Designing a minibinder against a ParB/Sulfiredoxin domain-containing protein

The target is a ParB/Sulfiredoxin domain-containing protein from Methylobacterium.

Target sequence: MSDLDCVHLPIAVLRPTEEILPSRVREVVAMVLEEDAWTQPICIEGTAHALLDGHHRLAAAIALGLARVPVYVFDYADVELLSWRAHIAPTRQEVLARARSGQLYPYKTTRHVFPPRPACTVSLGDLRMPIAPRRAFIA

Starting binder sequence: MKIEFRKKGNLIIVEDDKGITAFIKPKKKKFKELGIDIKKLIKTIKDYIKKNGLEIDADELAKELRKKLKISEKDGFEIVVMS

Computed backbone of the complex, before any changes:
């Protein structure tokens, strides 16, 4: 149904699971600024909003001061979990625990393989618009 | 202080010994559409940094660029400073 749509989420709800390289973040910032658009949504799972792919893109969004980022949301059962490191055997449970605790894996630890998703490109201007606060109804 | 400047498409990249420190681009149009002299743009950024150092005030530099390059506020510059 929404295969053509990614969703836009506030940066604050996304939970990293891996450390980043600052030099890669700067490269991603350059690419986004050159294109004036977001062309590769961040990949998360739907229960904890744990990042499965796109940690450098998240850091770049923070550096750019974006209000929201495009994401693909997956059921974690549909995502294959592998490892870049022979001595680390990640599990979905551990990835989720790290997302909740903030105790990050080292850079380039988990390797997730996703089902195909349609392309999604969003202008930077759209991502800079403030998100109306839902808290306005709660006081 | 060693400062390098690179043009990558519609983006000026400022780099020091520690890495990329800033990006400068027009807000809406390309450099060519605005008739921007890239050498003059880079010189203006250089002169700003010589006077003020690498702690770039994005709003202040954007105003200086508009003034020197005769660019309207509507067509101005976005400056992203890396910390």
């Amino acid at each position: 149904m929404s295969d053509l749509d990614c969703v836009h989420l506030p940066i604050a709800v996304l939970r990293p699971t891996e450390e980043i390289l600052p030099s890669r973040v700067r490269e991603v910032v350059a690419m986004v600024l050159e294109e004036d658009a977001w062309t590769q949504p961040i990949c998360i799972e739907g229960t904890a909003h744990a990042l499965l792919d796109g940690h450098h893109r998240l850091a770049a969004a923070i550096a750019l001061g974006l209000a929201r980022v495009p994401v693909y949301v997956f059921d974690y059962a549909d995502v294959e979990l592998l490892s870049w490191r022979a001595h680390i055997a990640p599990t979905r449970q551990e990835v989720l625990a790290r997302a909740r605790s903030g105790q990050l894996y080292p850079y380039k630890t988990t390797r997730h393989v996703f089902p195909p998703r349609p392309a999604c490109t969003v202008s930077l201007g759209d991502l800079r618009m403030p998100i109306a606060p839902r808290r306005a109804f709660i006081a | 202080m060693k400062i390098e400047f690179r043009k990558k498409g519609n983006l000026i990249i400022v780099e020091d010994d520690k890495g990329i420190t800033a990006f400068i681009k027009p807000k809406k149009k390309k450099f060519k559409e605005l008739g921007i002299d890239i050498k003059k743009l880079i010189k203006t950024i250089k002169d700003y940094i010589k006077k003020n150092g690498l702690e770039i005030d994005a709003d202040e530099l954007a105003k200086e660029l508009r003034k020197k390059l005769k660019i309207s506020e509507k067509d101005g510059f976005e400056i992203v400073v890396m910390s």

All structures and changes in binding described here are computed predictions, and none has been checked by experiment.

Mutant 1. I20M/F23L changes the binder's loop residue Ile20, which rests against target Arg26, and Phe23 on strand 3, which covers Val29, Ala30 and Leu33 of a target helix. The predicted effect is negative, so the starting design remains the baseline. The mutant cannot be placed reliably on the target. Leucine may cover the helix less fully than a ring, though either mutation could be responsible.

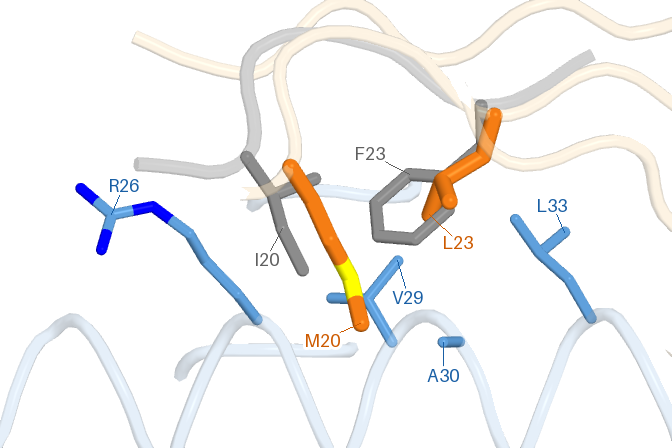
I20M/F23L, with old side chains in gray, new ones in orange, and target Arg26, Val29, Ala30 and Leu33 in blue. Dashes in these pictures mark polar contacts in a single prediction; the text goes by what most predictions agree on, which may be fewer bonds.

Mutant 2. L11N/E78V replaces Leu11 on strand 2, which touches target Ala30 and Leu33, and Glu78 on strand 4, which forms a salt bridge with target Arg128. Predicted binding is far weaker. The new contacts are uncertain, but the pair probably sacrifices both hydrophobic packing and charge pairing.

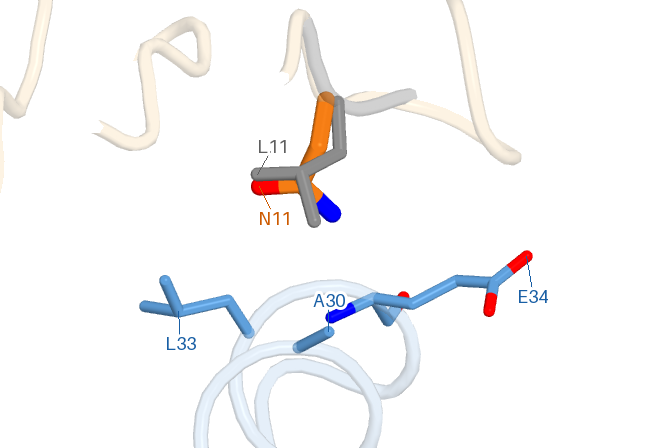
L11N, overlaid on the baseline pose, near target Ala30, Leu33 and Glu34.

Mutant 3. K8D/F23V alters Lys8 on strand 1, which lies against target Glu34, along with the binder's helix-covering Phe23. It comes out behind in the prediction, with no clear binding position. Aspartate could repel the target's glutamate, and valine may be too small to replace the ring.

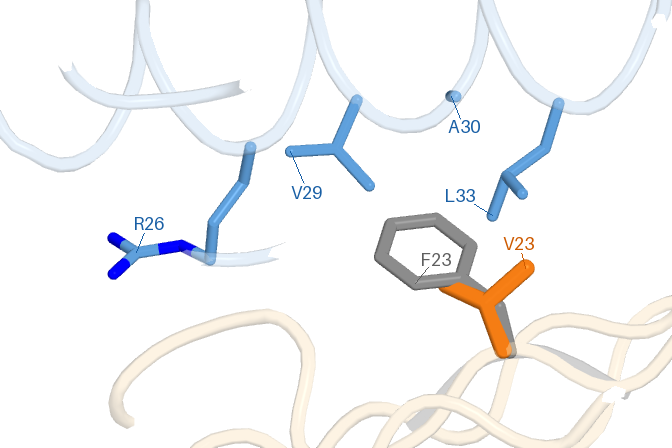
F23V on the baseline pose, with target Arg26, Val29, Ala30 and Leu33.

Mutant 4. K46A trims a lysine on binder helix 1 that has no lasting contact with the target. Predicted binding is essentially unchanged, and the mutation is not kept. Alanine makes no consistent contact either, which likely explains the indifference.

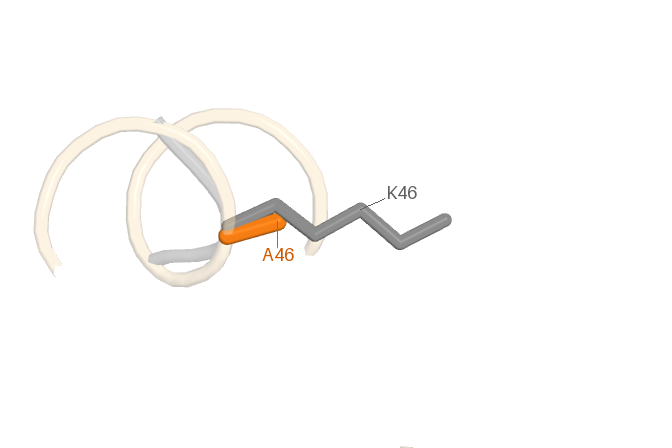
K46A, with the old binder overlaid on the new pose and no target residue close enough to draw.

Mutant 5. F23L/E78P swaps out the ring over the target helix and the glutamate paired with target Arg128. This is expected to be a much weaker binder, and its placement is unresolved. Beyond the lost ring and charge, proline may disturb strand 4 because it lacks a backbone hydrogen-bond donor.

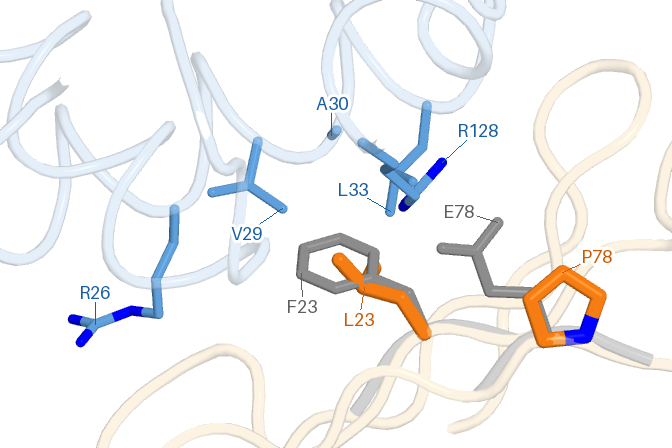
F23L/E78P on the baseline pose, with target Arg26, Val29, Ala30, Leu33 and Arg128.

Mutant 6. K25F changes Lys25 on strand 3, which leans on target Leu33 and forms a salt bridge with Asp36 in a target loop. The mutation is expected to reduce affinity. No dependable arrangement emerges, but phenylalanine cannot pair with aspartate, suggesting that charge matters here.

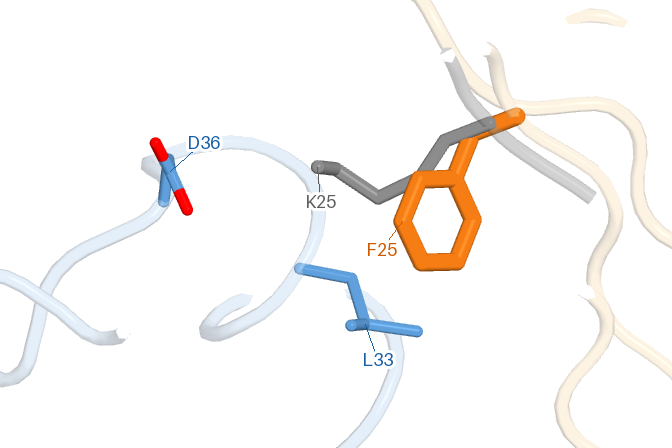
K25F beside target Leu33 and Asp36.

Mutant 7. K8G/E78I removes the lysine beside target Glu34 and the glutamate facing target Arg128. The predicted effect is strongly negative, and the geometry is uncertain. Every mutant so far lacking binder Glu78 has fallen far behind, which hints that its salt bridge matters, although each carries another mutation too.

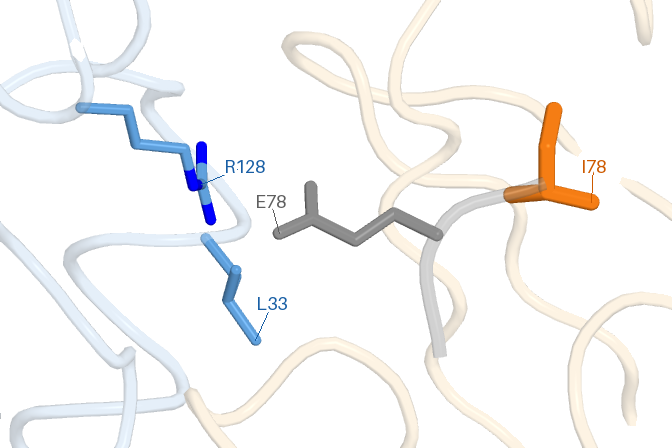
E78I on the baseline pose, near target Leu33 and Arg128.

Mutant 8. K25F/M82Y replaces the lysine paired with target Asp36, plus Met82 on strand 4, which nestles among target Arg26, Val29 and Ala63. It comes out far behind in the prediction, without a settled fit. The drop exceeds that of K25F alone, so tyrosine may be too bulky or polar for methionine's place.

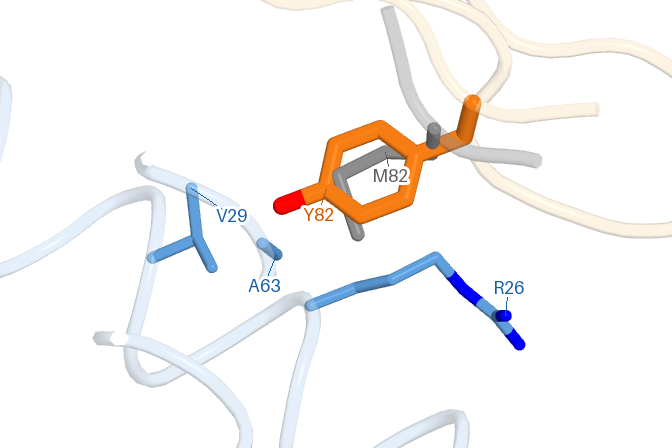
M82Y on the baseline pose, among target Arg26, Val29 and Ala63.

Mutant 9. K25R puts arginine in place of the lysine touching target Leu33 and Asp36. Predicted binding is stronger, and this becomes the baseline. Arginine retains the packing and salt bridge and adds a hydrogen bond to the backbone of target Leu33. Its longer reach and extra donors plausibly outweigh the nearby positive charge of target Arg128.

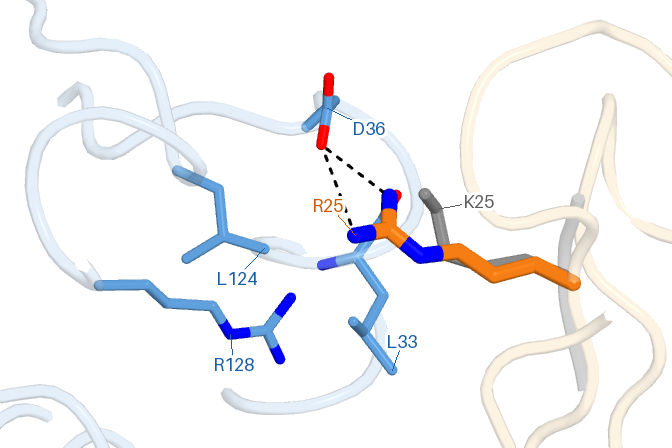
K25R with target Leu33, Asp36, Leu124 and Arg128.

Mutant 10. M82K exchanges the methionine that now touches target Arg26 and Val29. It is expected to reduce affinity sharply. The bound arrangement is unclear, but lysine would bring a positive charge to a largely hydrophobic spot beside an arginine, a likely mismatch.

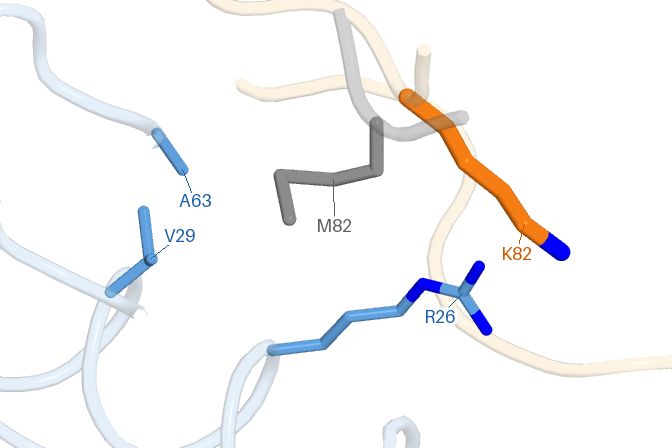
M82K on the baseline pose, among target Arg26, Val29 and Ala63.

Mutant 11. F23L/R25Y changes the ring over target Val29, Ala30 and Leu33 and the arginine holding target Leu33 and Asp36. Predicted binding is much weaker, with no trustworthy placement. Reduced packing and the missing salt bridge could both contribute.

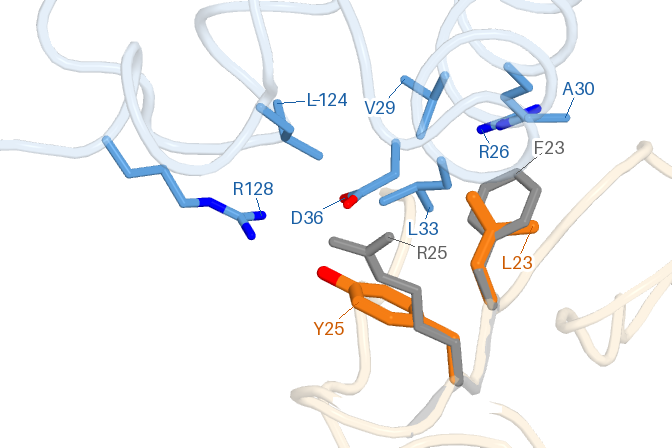
F23L/R25Y on the baseline pose, with target Arg26, Val29, Ala30, Leu33 and Asp36 among the residues shown.

Mutant 12. R25A/T44I shortens that same arginine and replaces Thr44, a residue on binder helix 1 with no regular target contact. The predicted effect is strongly negative. New contacts cannot be assigned. Losing the link to target Asp36 seems the likelier cause, though T44I is not tested alone.

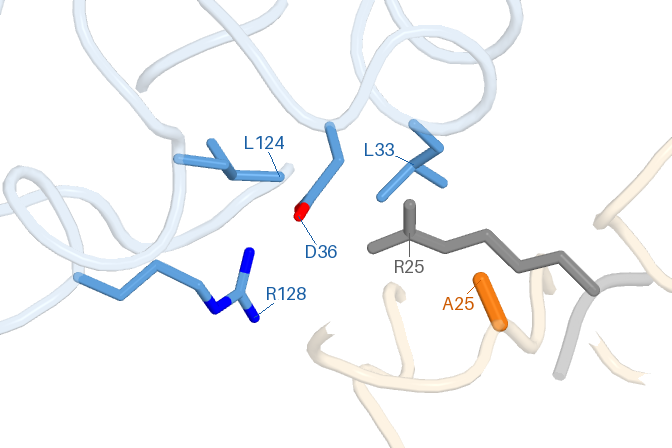
R25A with target Leu33, Asp36, Leu124 and Arg128.

Mutant 13. I20W/S83D alters binder loop residues that make backbone hydrogen bonds with target Arg26, against which the isoleucine also rests. The pair comes out ahead in the prediction and joins the baseline. Neither new residue contacts the target consistently, but binder Thr21 and Phe23 now meet target Arg26. A local rearrangement may help, though the contacts do not reveal which mutation matters or why.

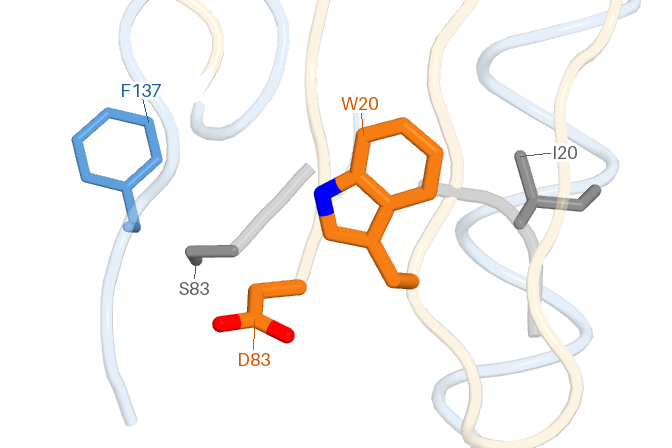
I20W/S83D and target Phe137, with the old binder overlaid on the new pose.

Mutant 14. R25M substitutes methionine for the arginine bonded to target Asp36 and the Leu33 backbone. The result is expected to be a far weaker binder, and no reliable complex emerges. A long, flexible side chain apparently is not enough without charge and hydrogen-bond donors.

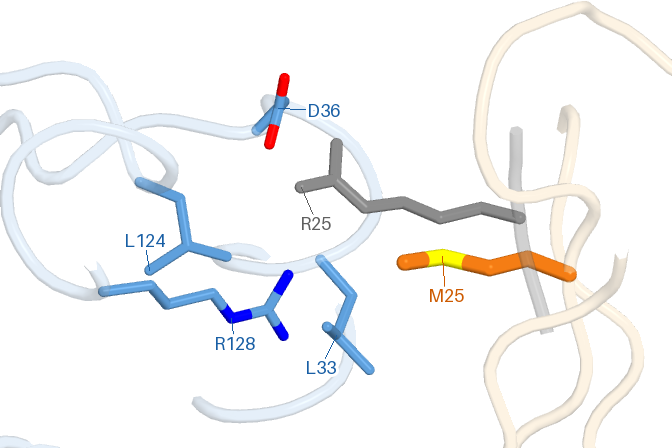
R25M with target Leu33, Asp36, Leu124 and Arg128.

Mutant 15. R25F trades the same arginine, at target Leu33 and Asp36, for a ring. Predicted binding is far weaker. Phenylalanine still touches target Leu33, but the salt bridge and hydrogen bond vanish, the binder shifts, and its Phe23 loses contact with target Arg26. The polar interactions seem to help hold the binder in position.

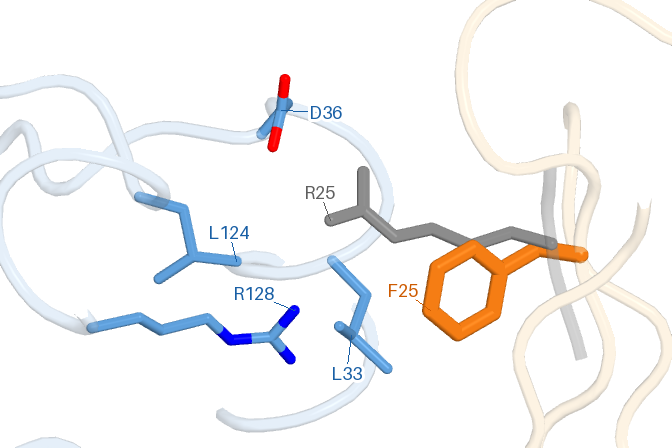
R25F with target Leu33, Asp36, Leu124 and Arg128.

Mutant 16. K8R/A58V changes Lys8, which now both touches and forms a salt bridge with target Glu34, and Ala58 on binder helix 2, which has no persistent target contact. The pair is expected to enhance affinity and is carried forward. Binder Arg8 bridges to target Glu27 as well as Glu34 and lies against Ala30 and Glu34, while binder Val58 gains no lasting contact. Arginine's reach is the likelier explanation, though the mutations are not separated.

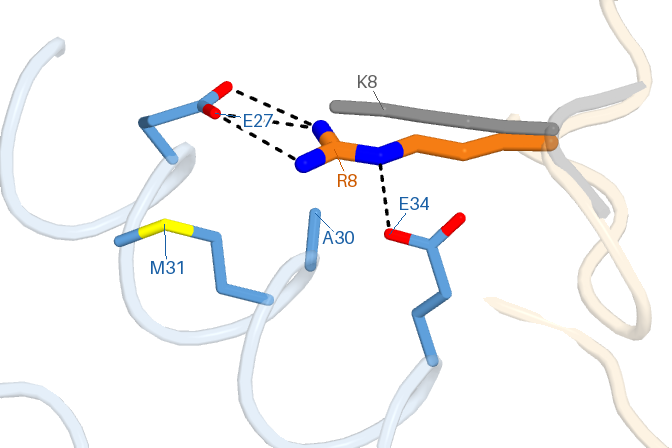
K8R with target Glu27, Ala30, Met31 and Glu34.

Mutant 17. R8Y replaces the arginine spanning target Glu27 and Glu34. It comes out far behind in the prediction. Tyrosine preserves the packing against target Ala30 and Glu34, and binder Asn10 gains a backbone hydrogen bond with that glutamate, but these apparently cannot make up for the lost salt bridges.

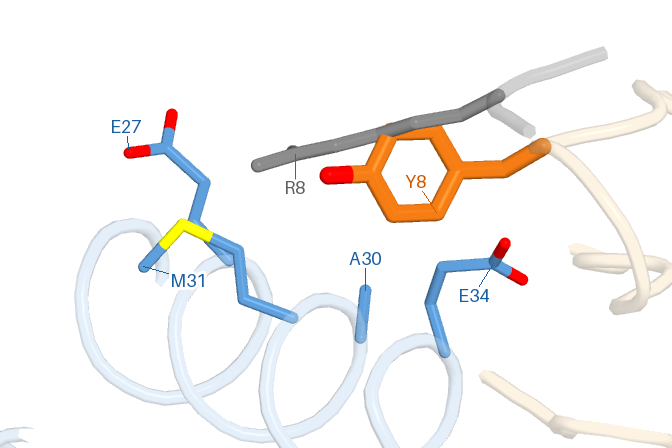
R8Y with target Glu27, Ala30, Met31 and Glu34.

The best design overall is mutant 16, which carries K8R/I20W/K25R/A58V/S83D. Its predicted binding is far stronger than that of the starting design, and its interface is modelled with confidence.

Final binder sequence: MKIEFRKRGNLIIVEDDKGWTAFIRPKKKKFKELGIDIKKLIKTIKDYIKKNGLEIDVDELAKELRKKLKISEKDGFEIVVMD

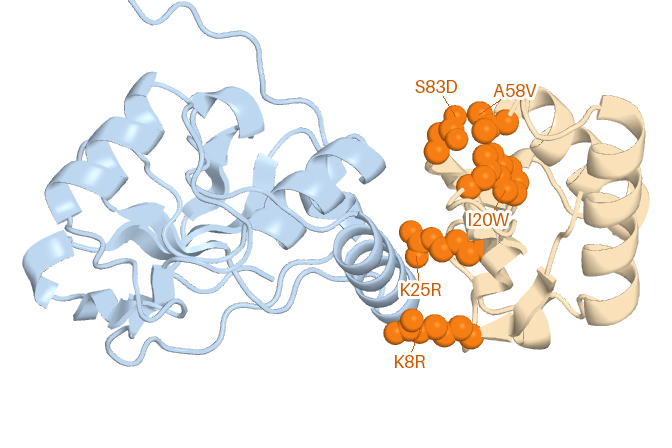
The final complex, with the target in pale blue, the binder in pale orange and side chains that differ from the start as orange spheres.

The predictions favor a binder whose strands lay hydrophobic side chains along the target helix around Val29, Ala30 and Leu33. Binder Leu11 and Phe23 cover this patch, and Thr21 meets target Arg26. Binder Met82 fits among target Val25, Arg26, Val29 and Ala63, where a flexible, uncharged side chain appears best suited.

Around that center, the predictions favor complementary charges: binder Arg8 for target Glu27 and Glu34, binder Arg25 for target Asp36 and the Leu33 backbone, and binder Glu78 for target Arg128. The clearest things to avoid are uncharged replacements at binder positions 8 and 25, even ones that preserve packing, and lysine at 82. Shrinking the binder's Phe23, making its Leu11 polar or removing its Glu78 also looks unfavorable, although that evidence comes only from paired mutations.